Scientist: The target is a peptidase A2 domain-containing protein from unclassified Euryarchaeota.

Target sequence: MGKVYTRVRVEGPRGSVELDRVLVDTGATHSMIERGIADDLGIQPERRMQFAVVGGTIEFPVGLALLEIEDRRFRLPVVLGDHNLIGLTTLETLGFGVDSVRKRLVPVRGILFPALHRESTPAAV

Starting binder: MESIYLIDYLIRQLAKGRELSVEEVYYIMEAFSREELEEVLNFLERRAKSAGDREFYYALIFIEFIKYLLKNR

Predicted complex (target, then binder):
Amino acid sequence: MGKVYTRVRVEGPRGSVELDRVLVDTGATHSMIERGIADDLGIQPERRMQFAVVGGTIEFPVGLALLEIEDRRFRLPVVLGDHNLIGLTTLETLGFGVDSVRKRLVPVRGILFPALHRESTPAAV
Amino acid sequence: MESIYLIDYLIRQLAKGRELSVEEVYYIMEAFSREELEEVLNFLERRAKSAGDREFYYALIFIEFIKYLLKNR
Repeated sequence: MGKVYTRVRVEGPRGSVELDRVLVDTGATHSMIERGIADDLGIQPERRMQFAVVGGTIEFPVGLALLEIEDRRFRLPVVLGDHNLIGLTTLETLGFGVDSVRKRLVPVRGILFPALHRESTPAAV
Repeated sequence: MESIYLIDYLIRQLAKGRELSVEEVYYIMEAFSREELEEVLNFLERRAKSAGDREFYYALIFIEFIKYLLKNR
């Protein structure tokens, strides 16, 4: 069974970048953006979060980034870490399910659907 | 006051793994007055400062959501 990847645009105060092939991991609660990318975009930590591990804790900075997948975007908390991934809360907020057979994201109603995905008139007719 | 209680309850439940329903989102959008949204935003900003790590994450999501609603009224 292969992995699912997506293109994601990440925007911070200093600019934006397109990441062409980011792993989608529904087993991860939080999306992660590489620290170097976040630094380049001016994304500052809002807070550091600690996670329990065997023998102590580890700390991850958390910042806010504007994340866009396809035509859906929202400013979301992201862990500033060692690699890029799209986690469950981003999928739920932007409104994407995972098609494991076709190895792609499919649009669904997100948890903020009434606010973020208002029905609109189709542009092409 | 009941708006703040609901939001705090939802943050606690989401941190435990509960899903947020579409009906709950509609209620926040439609039943909260502008004044209630402002009260909730002020509450959320204080709540985030004292929140445990899991609740902090969801508090940030709600902060951005309430800001979005206030901007679009």

Colleague: All structures and binding effects here come from computation, not measurement.

Scientist: What happens with the binder's glutamate 64 to aspartate?

Colleague: Glu64, in helix 4, lies against the target's Leu64, Phe74 and Arg75. The variant is predicted to bind much more weakly and cannot be placed reliably on the target. The charge is the same, so the shorter reach is the likely problem.

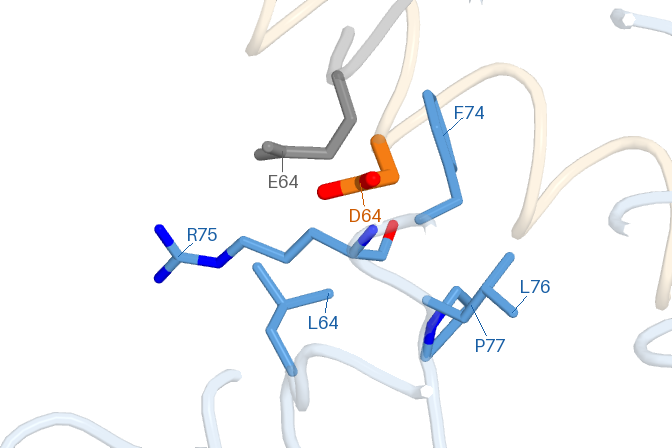
Glutamate 64 to aspartate near the target's Leu64, Phe74 and Arg75, with the old side chain gray, the new one orange and target residues blue. In every panel, a dashed line is a polar contact in that particular model; a bond that most other predictions lack is treated as absent in the text.

Scientist: And phenylalanine 56 to asparagine, with leucine 69 to phenylalanine?

Colleague: In the same helix, Phe56 rests on the target's Arg47 and Met49, while Leu69 grazes its Ala115. Predicted binding is reduced, and the binder's position becomes uncertain. Losing the nonpolar ring at 56 may be responsible, but the swaps can't be separated.

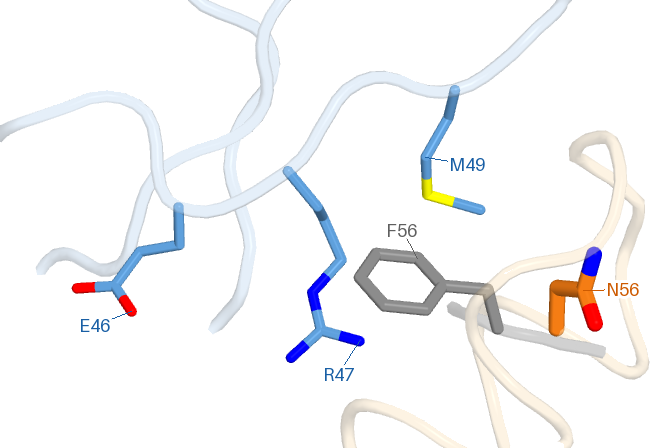
Phenylalanine 56 to asparagine beside the target's Glu46, Arg47 and Met49.

Scientist: What about valine 22 to threonine, in helix 2?

Colleague: Val22 leans on the target's Pro114. Predicted binding is essentially unchanged. Threonine only brushes the target's Phe113, suggesting the proline contact contributes little.

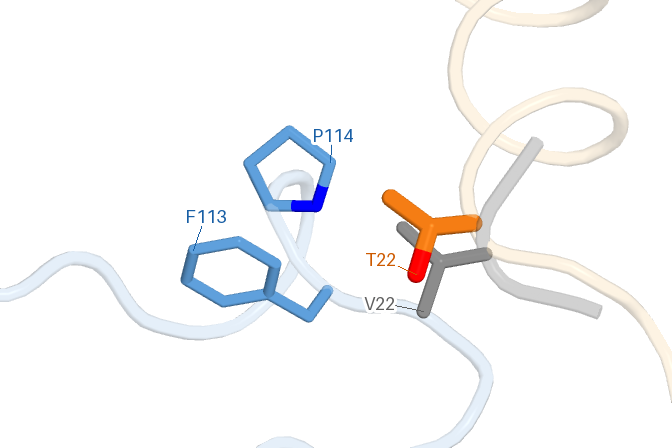
Valine 22 to threonine near the target's Phe113 and Pro114.

Scientist: Lysine 71 to arginine?

Colleague: Lys71, near the end of helix 4, makes no lasting contact with the target. The variant comes out level in the prediction. Arginine keeps the charge and finds no partner either, though the binder's Tyr68 slips off the target's Leu116.

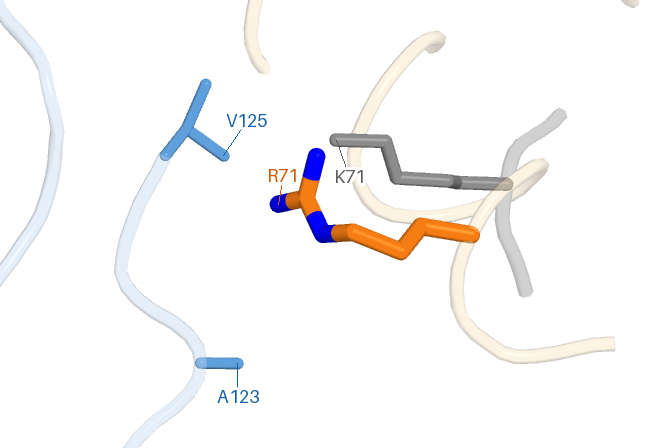
Lysine 71 to arginine with the target's Ala123 and Val125.

Scientist: How does tyrosine 26 to glutamine fare?

Colleague: Tyr26, in helix 2, also lies against the target's Pro114. Predicted binding holds steady. Glutamine keeps that contact, so a ring seems unnecessary for it. The binder's Glu19 also ends up near the target's like-charged Glu92, with no evident net cost.

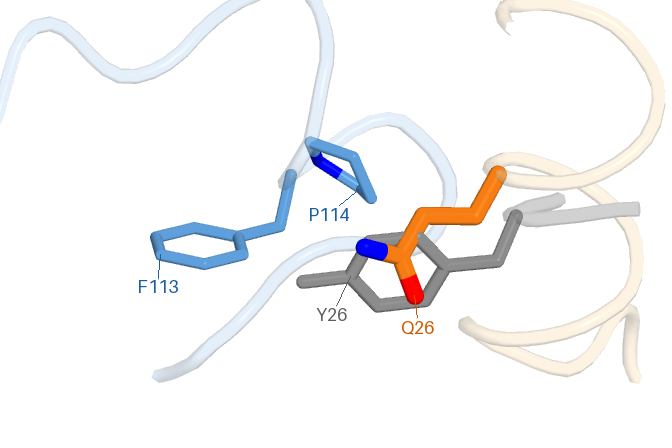
Tyrosine 26 to glutamine beside the target's Phe113 and Pro114.

Scientist: And tyrosine 68 to leucine?

Colleague: Tyr68 touches the target's Phe74, Ala115 and Leu116 and hydrogen-bonds to the Ala115 backbone. The variant is predicted to bind about as tightly. Leucine retains only a nonpolar contact with Ala115, while the binder's Leu60 gains the target's Glu46. The hydrogen bond looks dispensable.

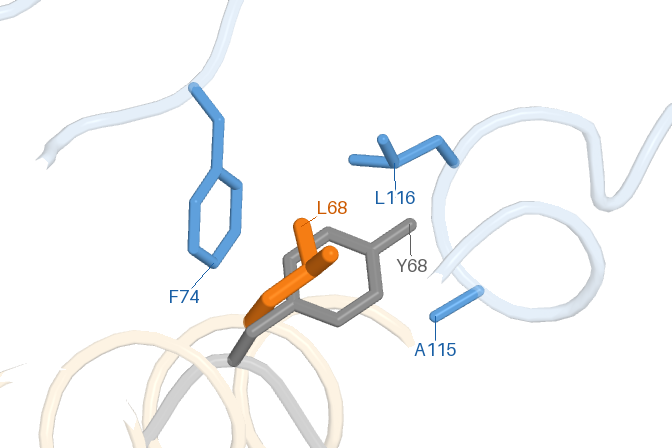
Tyrosine 68 to leucine near the target's Phe74, Ala115 and Leu116.

Scientist: What does valine 22 to serine do?

Colleague: It replaces the valine resting on the target's Pro114, and predicted binding stays about the same. Like threonine, serine just skims the target's Phe113. In this arrangement, the position seems to tolerate small polar residues.

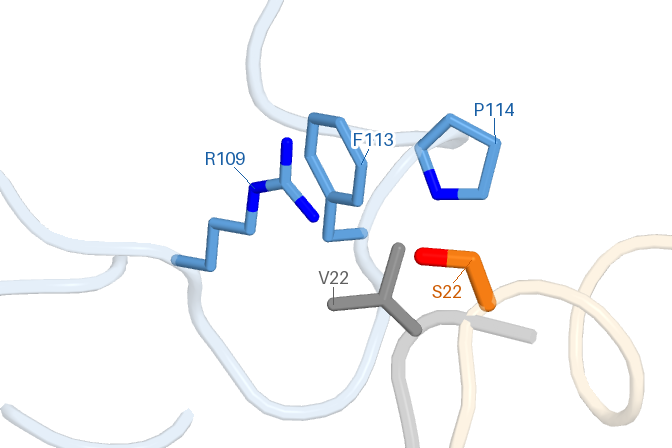
Valine 22 to serine near the target's Arg109, Phe113 and Pro114.

Scientist: Arginine 54 to glutamate?

Colleague: Arg54, early in helix 4, has no regular partner on the target. This variant comes out ahead in the prediction and becomes the reference. Glu54 hydrogen-bonds to the target's His30, probably because a carboxylate can accept a bond from the histidine ring. The binder's Phe56 and Tyr57 gain the target's Val62 and Met49 respectively, although its Phe65 leaves Ala115.

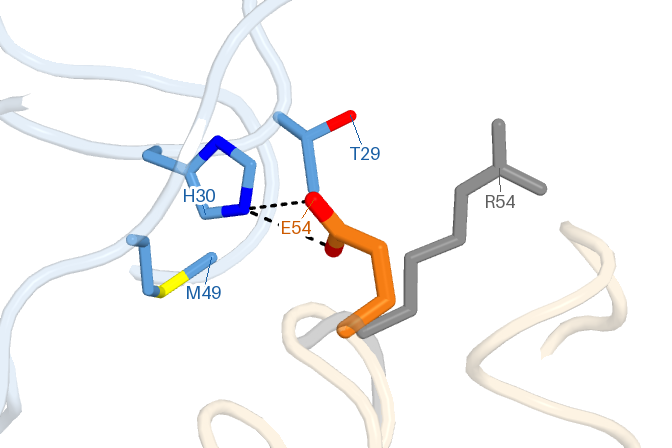
Arginine 54 to glutamate beside the target's Thr29, His30 and Met49.

Scientist: From there, aspartate 53 to glutamate with phenylalanine 56 to tyrosine?

Colleague: Asp53, in helix 4, forms a salt bridge with the target's Arg47, touches Met49 and hydrogen-bonds to the Gln50 backbone. Phe56 meets the target's Glu46, Arg47, Met49 and Val62. The pair is predicted to bind more weakly. Glu53 keeps only Met49, Tyr56 loses Glu46 and Val62, and the binder shifts, breaking Glu54's bond to His30. This patch may have little room for larger side chains, though either swap could be the cause.

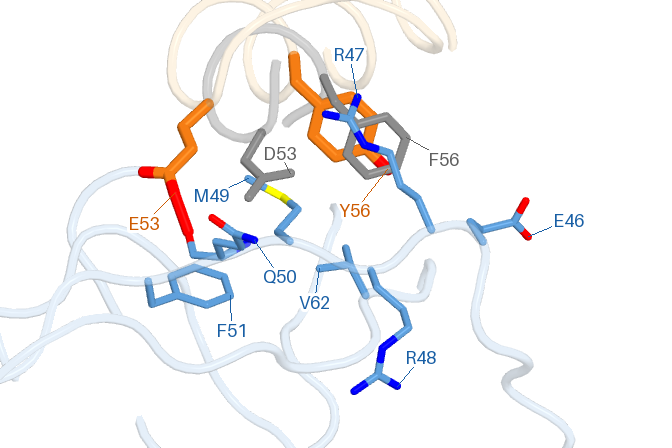
Aspartate 53 to glutamate and phenylalanine 56 to tyrosine near the target's Glu46, Arg47, Met49, Gln50 and Val62.

Scientist: What about glutamate 64 to tyrosine?

Colleague: In the reference, Glu64 has its earlier contacts plus a salt bridge to the target's Arg75. The variant falls far behind in the prediction. Tyrosine still touches the target's Leu64 and Arg75, but loses Phe74 and the bridge. Taken with aspartate, this suggests the site needs both glutamate's charge and its length.

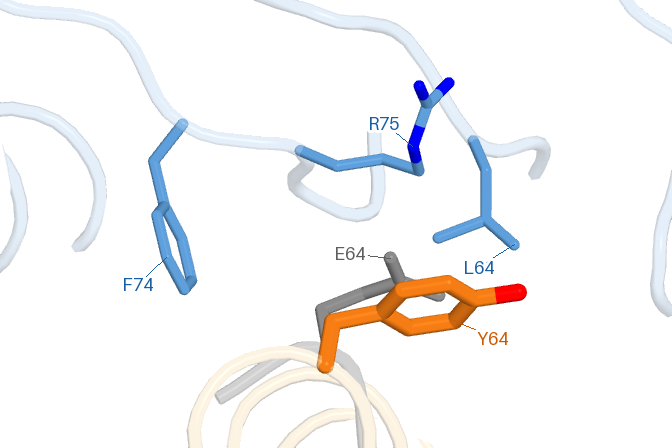
Glutamate 64 to tyrosine beside the target's Leu64, Phe74 and Arg75.

Scientist: Aspartate 53 to leucine?

Colleague: This is the aspartate that engages the target's Arg47, Met49 and Gln50. Predicted binding is reduced. Leucine lies against the target's Met49 and Phe51 but can form neither the salt bridge nor the backbone bond, and Glu54's bond to His30 goes too. Nonpolar contact apparently can't replace these polar links.

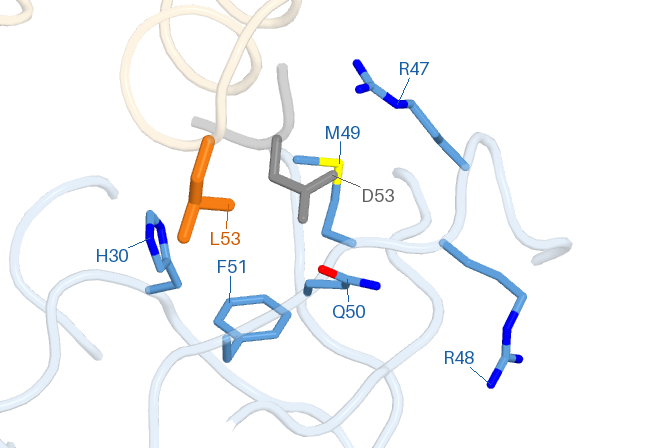
Aspartate 53 to leucine near the target's Arg47, Met49, Gln50 and Phe51.

Scientist: And tyrosine 26 to arginine with tyrosine 58 to threonine?

Colleague: Tyr26 now hydrogen-bonds to the target's Arg109 as well as touching Pro114, and Tyr58, in helix 4, rests on the target's Thr89. The variant comes out behind in the prediction. Neither new residue holds a contact, and the binder's Tyr57 trades its bond to Thr89 for one to the target's Pro77 backbone. Repulsion from Arg109 or lost cover over Thr89 could each contribute.

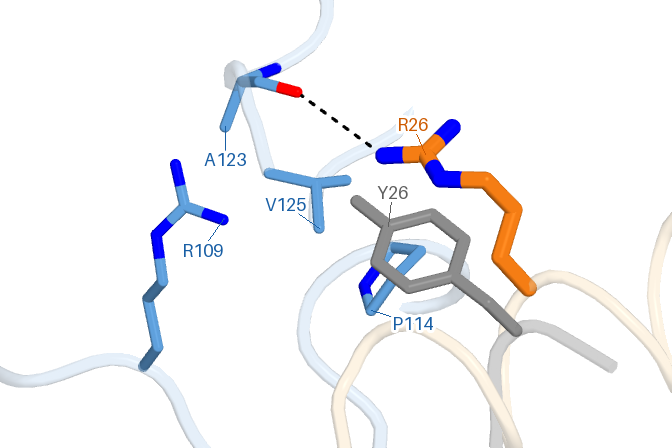
Tyrosine 26 to arginine with the target's Arg109 and Pro114.

Scientist: Glutamate 54 to leucine?

Colleague: Glu54 supplies the hydrogen bond to the target's His30. With leucine, the binder is predicted to bind more weakly. The new side chain only grazes His30 and Met49. Since glutamate outdoes both arginine and leucine, its advantage probably comes from the bond, beyond simply removing a positive charge.

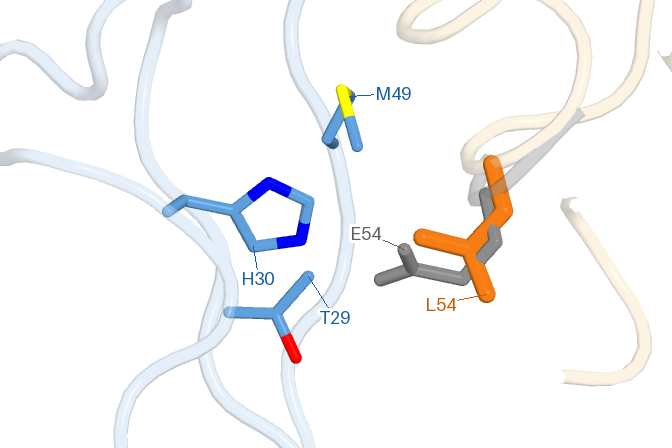
Glutamate 54 to leucine beside the target's Thr29, His30 and Met49.

Scientist: How about tyrosine 68 to histidine?

Colleague: Tyr68 still sits against the target's Phe74, Ala115 and Leu116, bonded to the Ala115 backbone. Predicted binding is much the same. Histidine's smaller polar ring preserves all of that, but leucine was tolerated too, so the position seems undemanding.

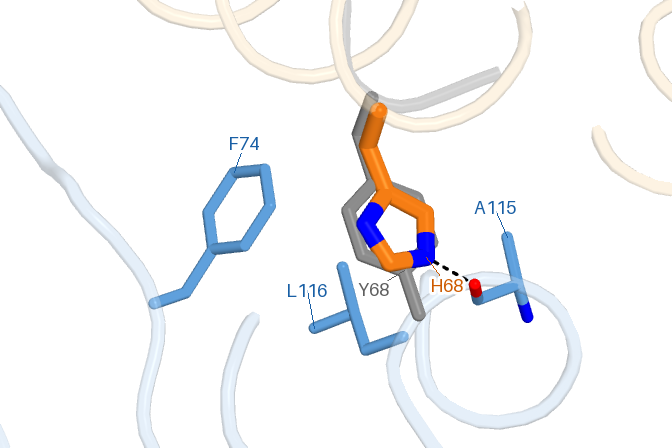
Tyrosine 68 to histidine near the target's Phe74, Ala115 and Leu116.

Scientist: And tyrosine 57 to histidine?

Colleague: Tyr57, in helix 4, touches the target's His30, Met49, Pro77 and Thr89, and hydrogen-bonds to Thr89. Predicted binding is reduced. Histidine loses Met49, Pro77 and the bond, and the binder moves, separating Glu54 from His30. The ring is probably too small to span this site.

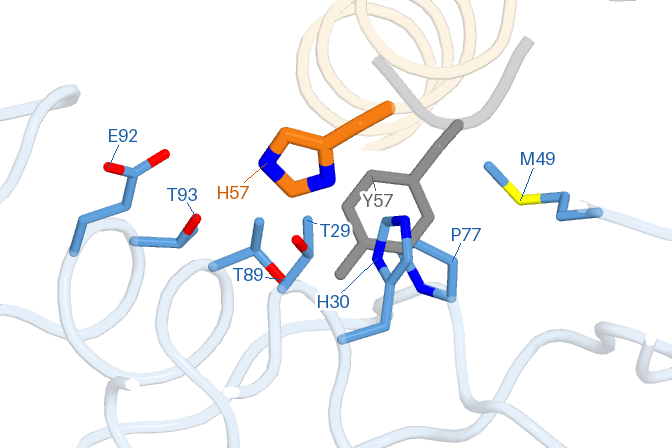
Tyrosine 57 to histidine among the target's His30, Met49, Pro77 and Thr89.

Scientist: What about tyrosine 57 to tryptophan?

Colleague: It replaces the same tyrosine, between the target's His30, Met49, Pro77 and Thr89. The variant is predicted to bind much more tightly and becomes the reference. Tryptophan keeps those contacts and the Thr89 bond, and reaches the target's Val62, Val78 and Val79, plausibly filling a nonpolar hollow. The binder also repositions, with its Tyr26 leaving Pro114 for the target's Thr93 and Ile111, so the gain may not all be local.

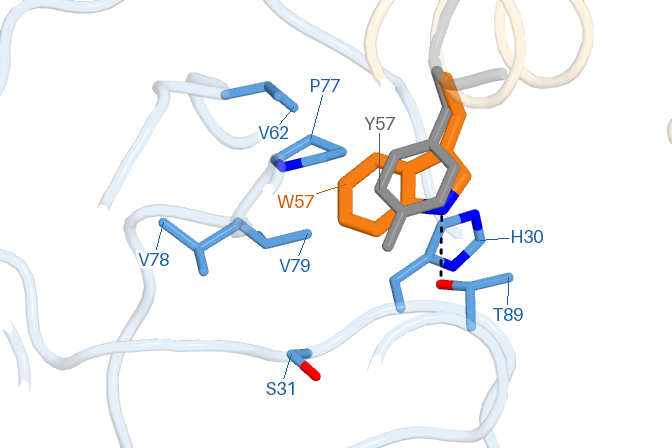
Tyrosine 57 to tryptophan among the target's His30, Val62, Pro77, Val78, Val79 and Thr89.

Scientist: Then glutamate 19 to aspartate with alanine 51 to glycine?

Colleague: Both are in binder loops. Glu19 has no persistent target contact, and Ala51's backbone hydrogen-bonds to the target's Arg47. Predicted binding is improved, making this the reference. Asp19 still has no partner, Gly51 keeps the bond, and the binder's Tyr68 moves from the target's Ala115 to Pro122. The contacts don't explain the gain, and neither swap can be credited alone.

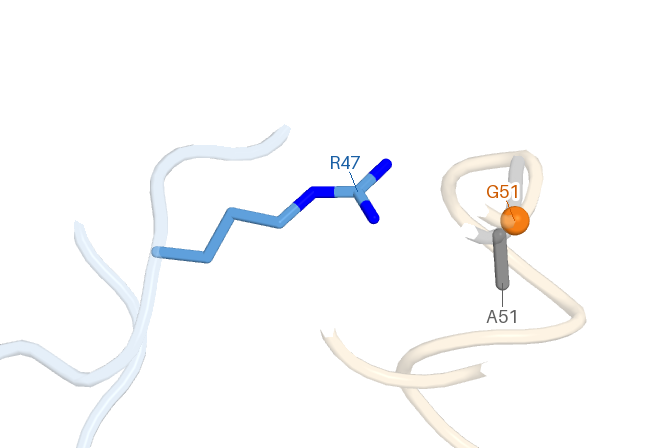
Alanine 51 to glycine beside the target's Arg47.

Scientist: And glycine 51 to alanine with tryptophan 57 to tyrosine?

Colleague: Gly51 bonds to the target's Arg47, and Trp57 occupies the site between its His30, Val79 and Thr89. Predicted binding is roughly unchanged, so the reference stands. Alanine keeps the backbone bond, and tyrosine keeps the Thr89 bond while giving up Val62, Val78 and Val79. That is surprising after tryptophan's large gain. Its benefit may depend on the rest of the binder, and the retained Asp19 may matter, but the contacts don't settle it.

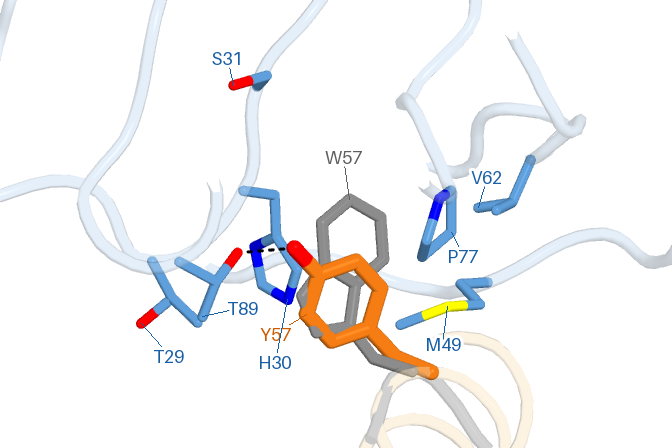
Tryptophan 57 to tyrosine among the target's His30, Met49, Val62, Pro77 and Thr89.

Scientist: Which design is best overall?

Colleague: The reference carrying Asp19, Gly51, Glu54 and Trp57. It is predicted to bind much more tightly than the starting binder, with a confidently modelled interface.

Final sequence: MESIYLIDYLIRQLAKGRDLSVEEVYYIMEAFSREELEEVLNFLERRAKSGGDEEFWYALIFIEFIKYLLKNR

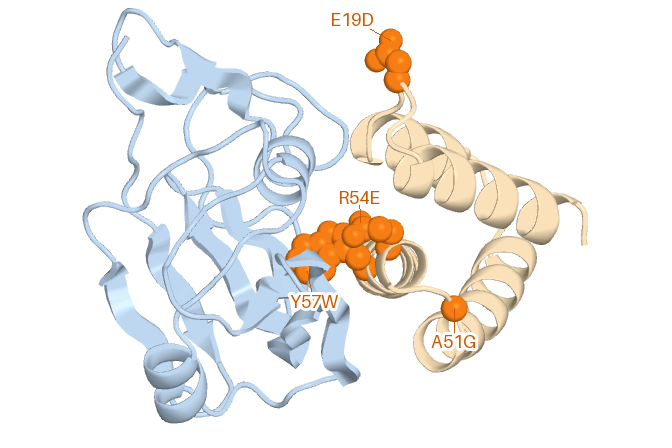
The final complex, with the target pale blue, the binder pale orange and side chains that differ from the start as orange spheres.

Scientist: So what does this target want from a binder?

Colleague: The predictions favor an interface carried by helix 4. They prefer aspartate at 53 for the target's Arg47 and Gln50 backbone, glutamate at 54 for its His30, and glutamate at 64 beside its Arg75. Position 57 suits a large aromatic that can bond to the target's Thr89, either tryptophan or, in some settings, tyrosine. Phenylalanine at 56 and tyrosine at 58 look worth keeping, though they were only changed in paired swaps.

Binder positions 22, 26, 68 and 71 tolerate the single swaps tried, but those precede the repositioning that brings helix 2 against the target's Glu92, Thr93 and Ile111. Above all, the predictions argue against shortening Glu64 or replacing it with a bulky ring. They also disfavor leucine in place of the acids at 53 and 54, and a smaller ring at 57.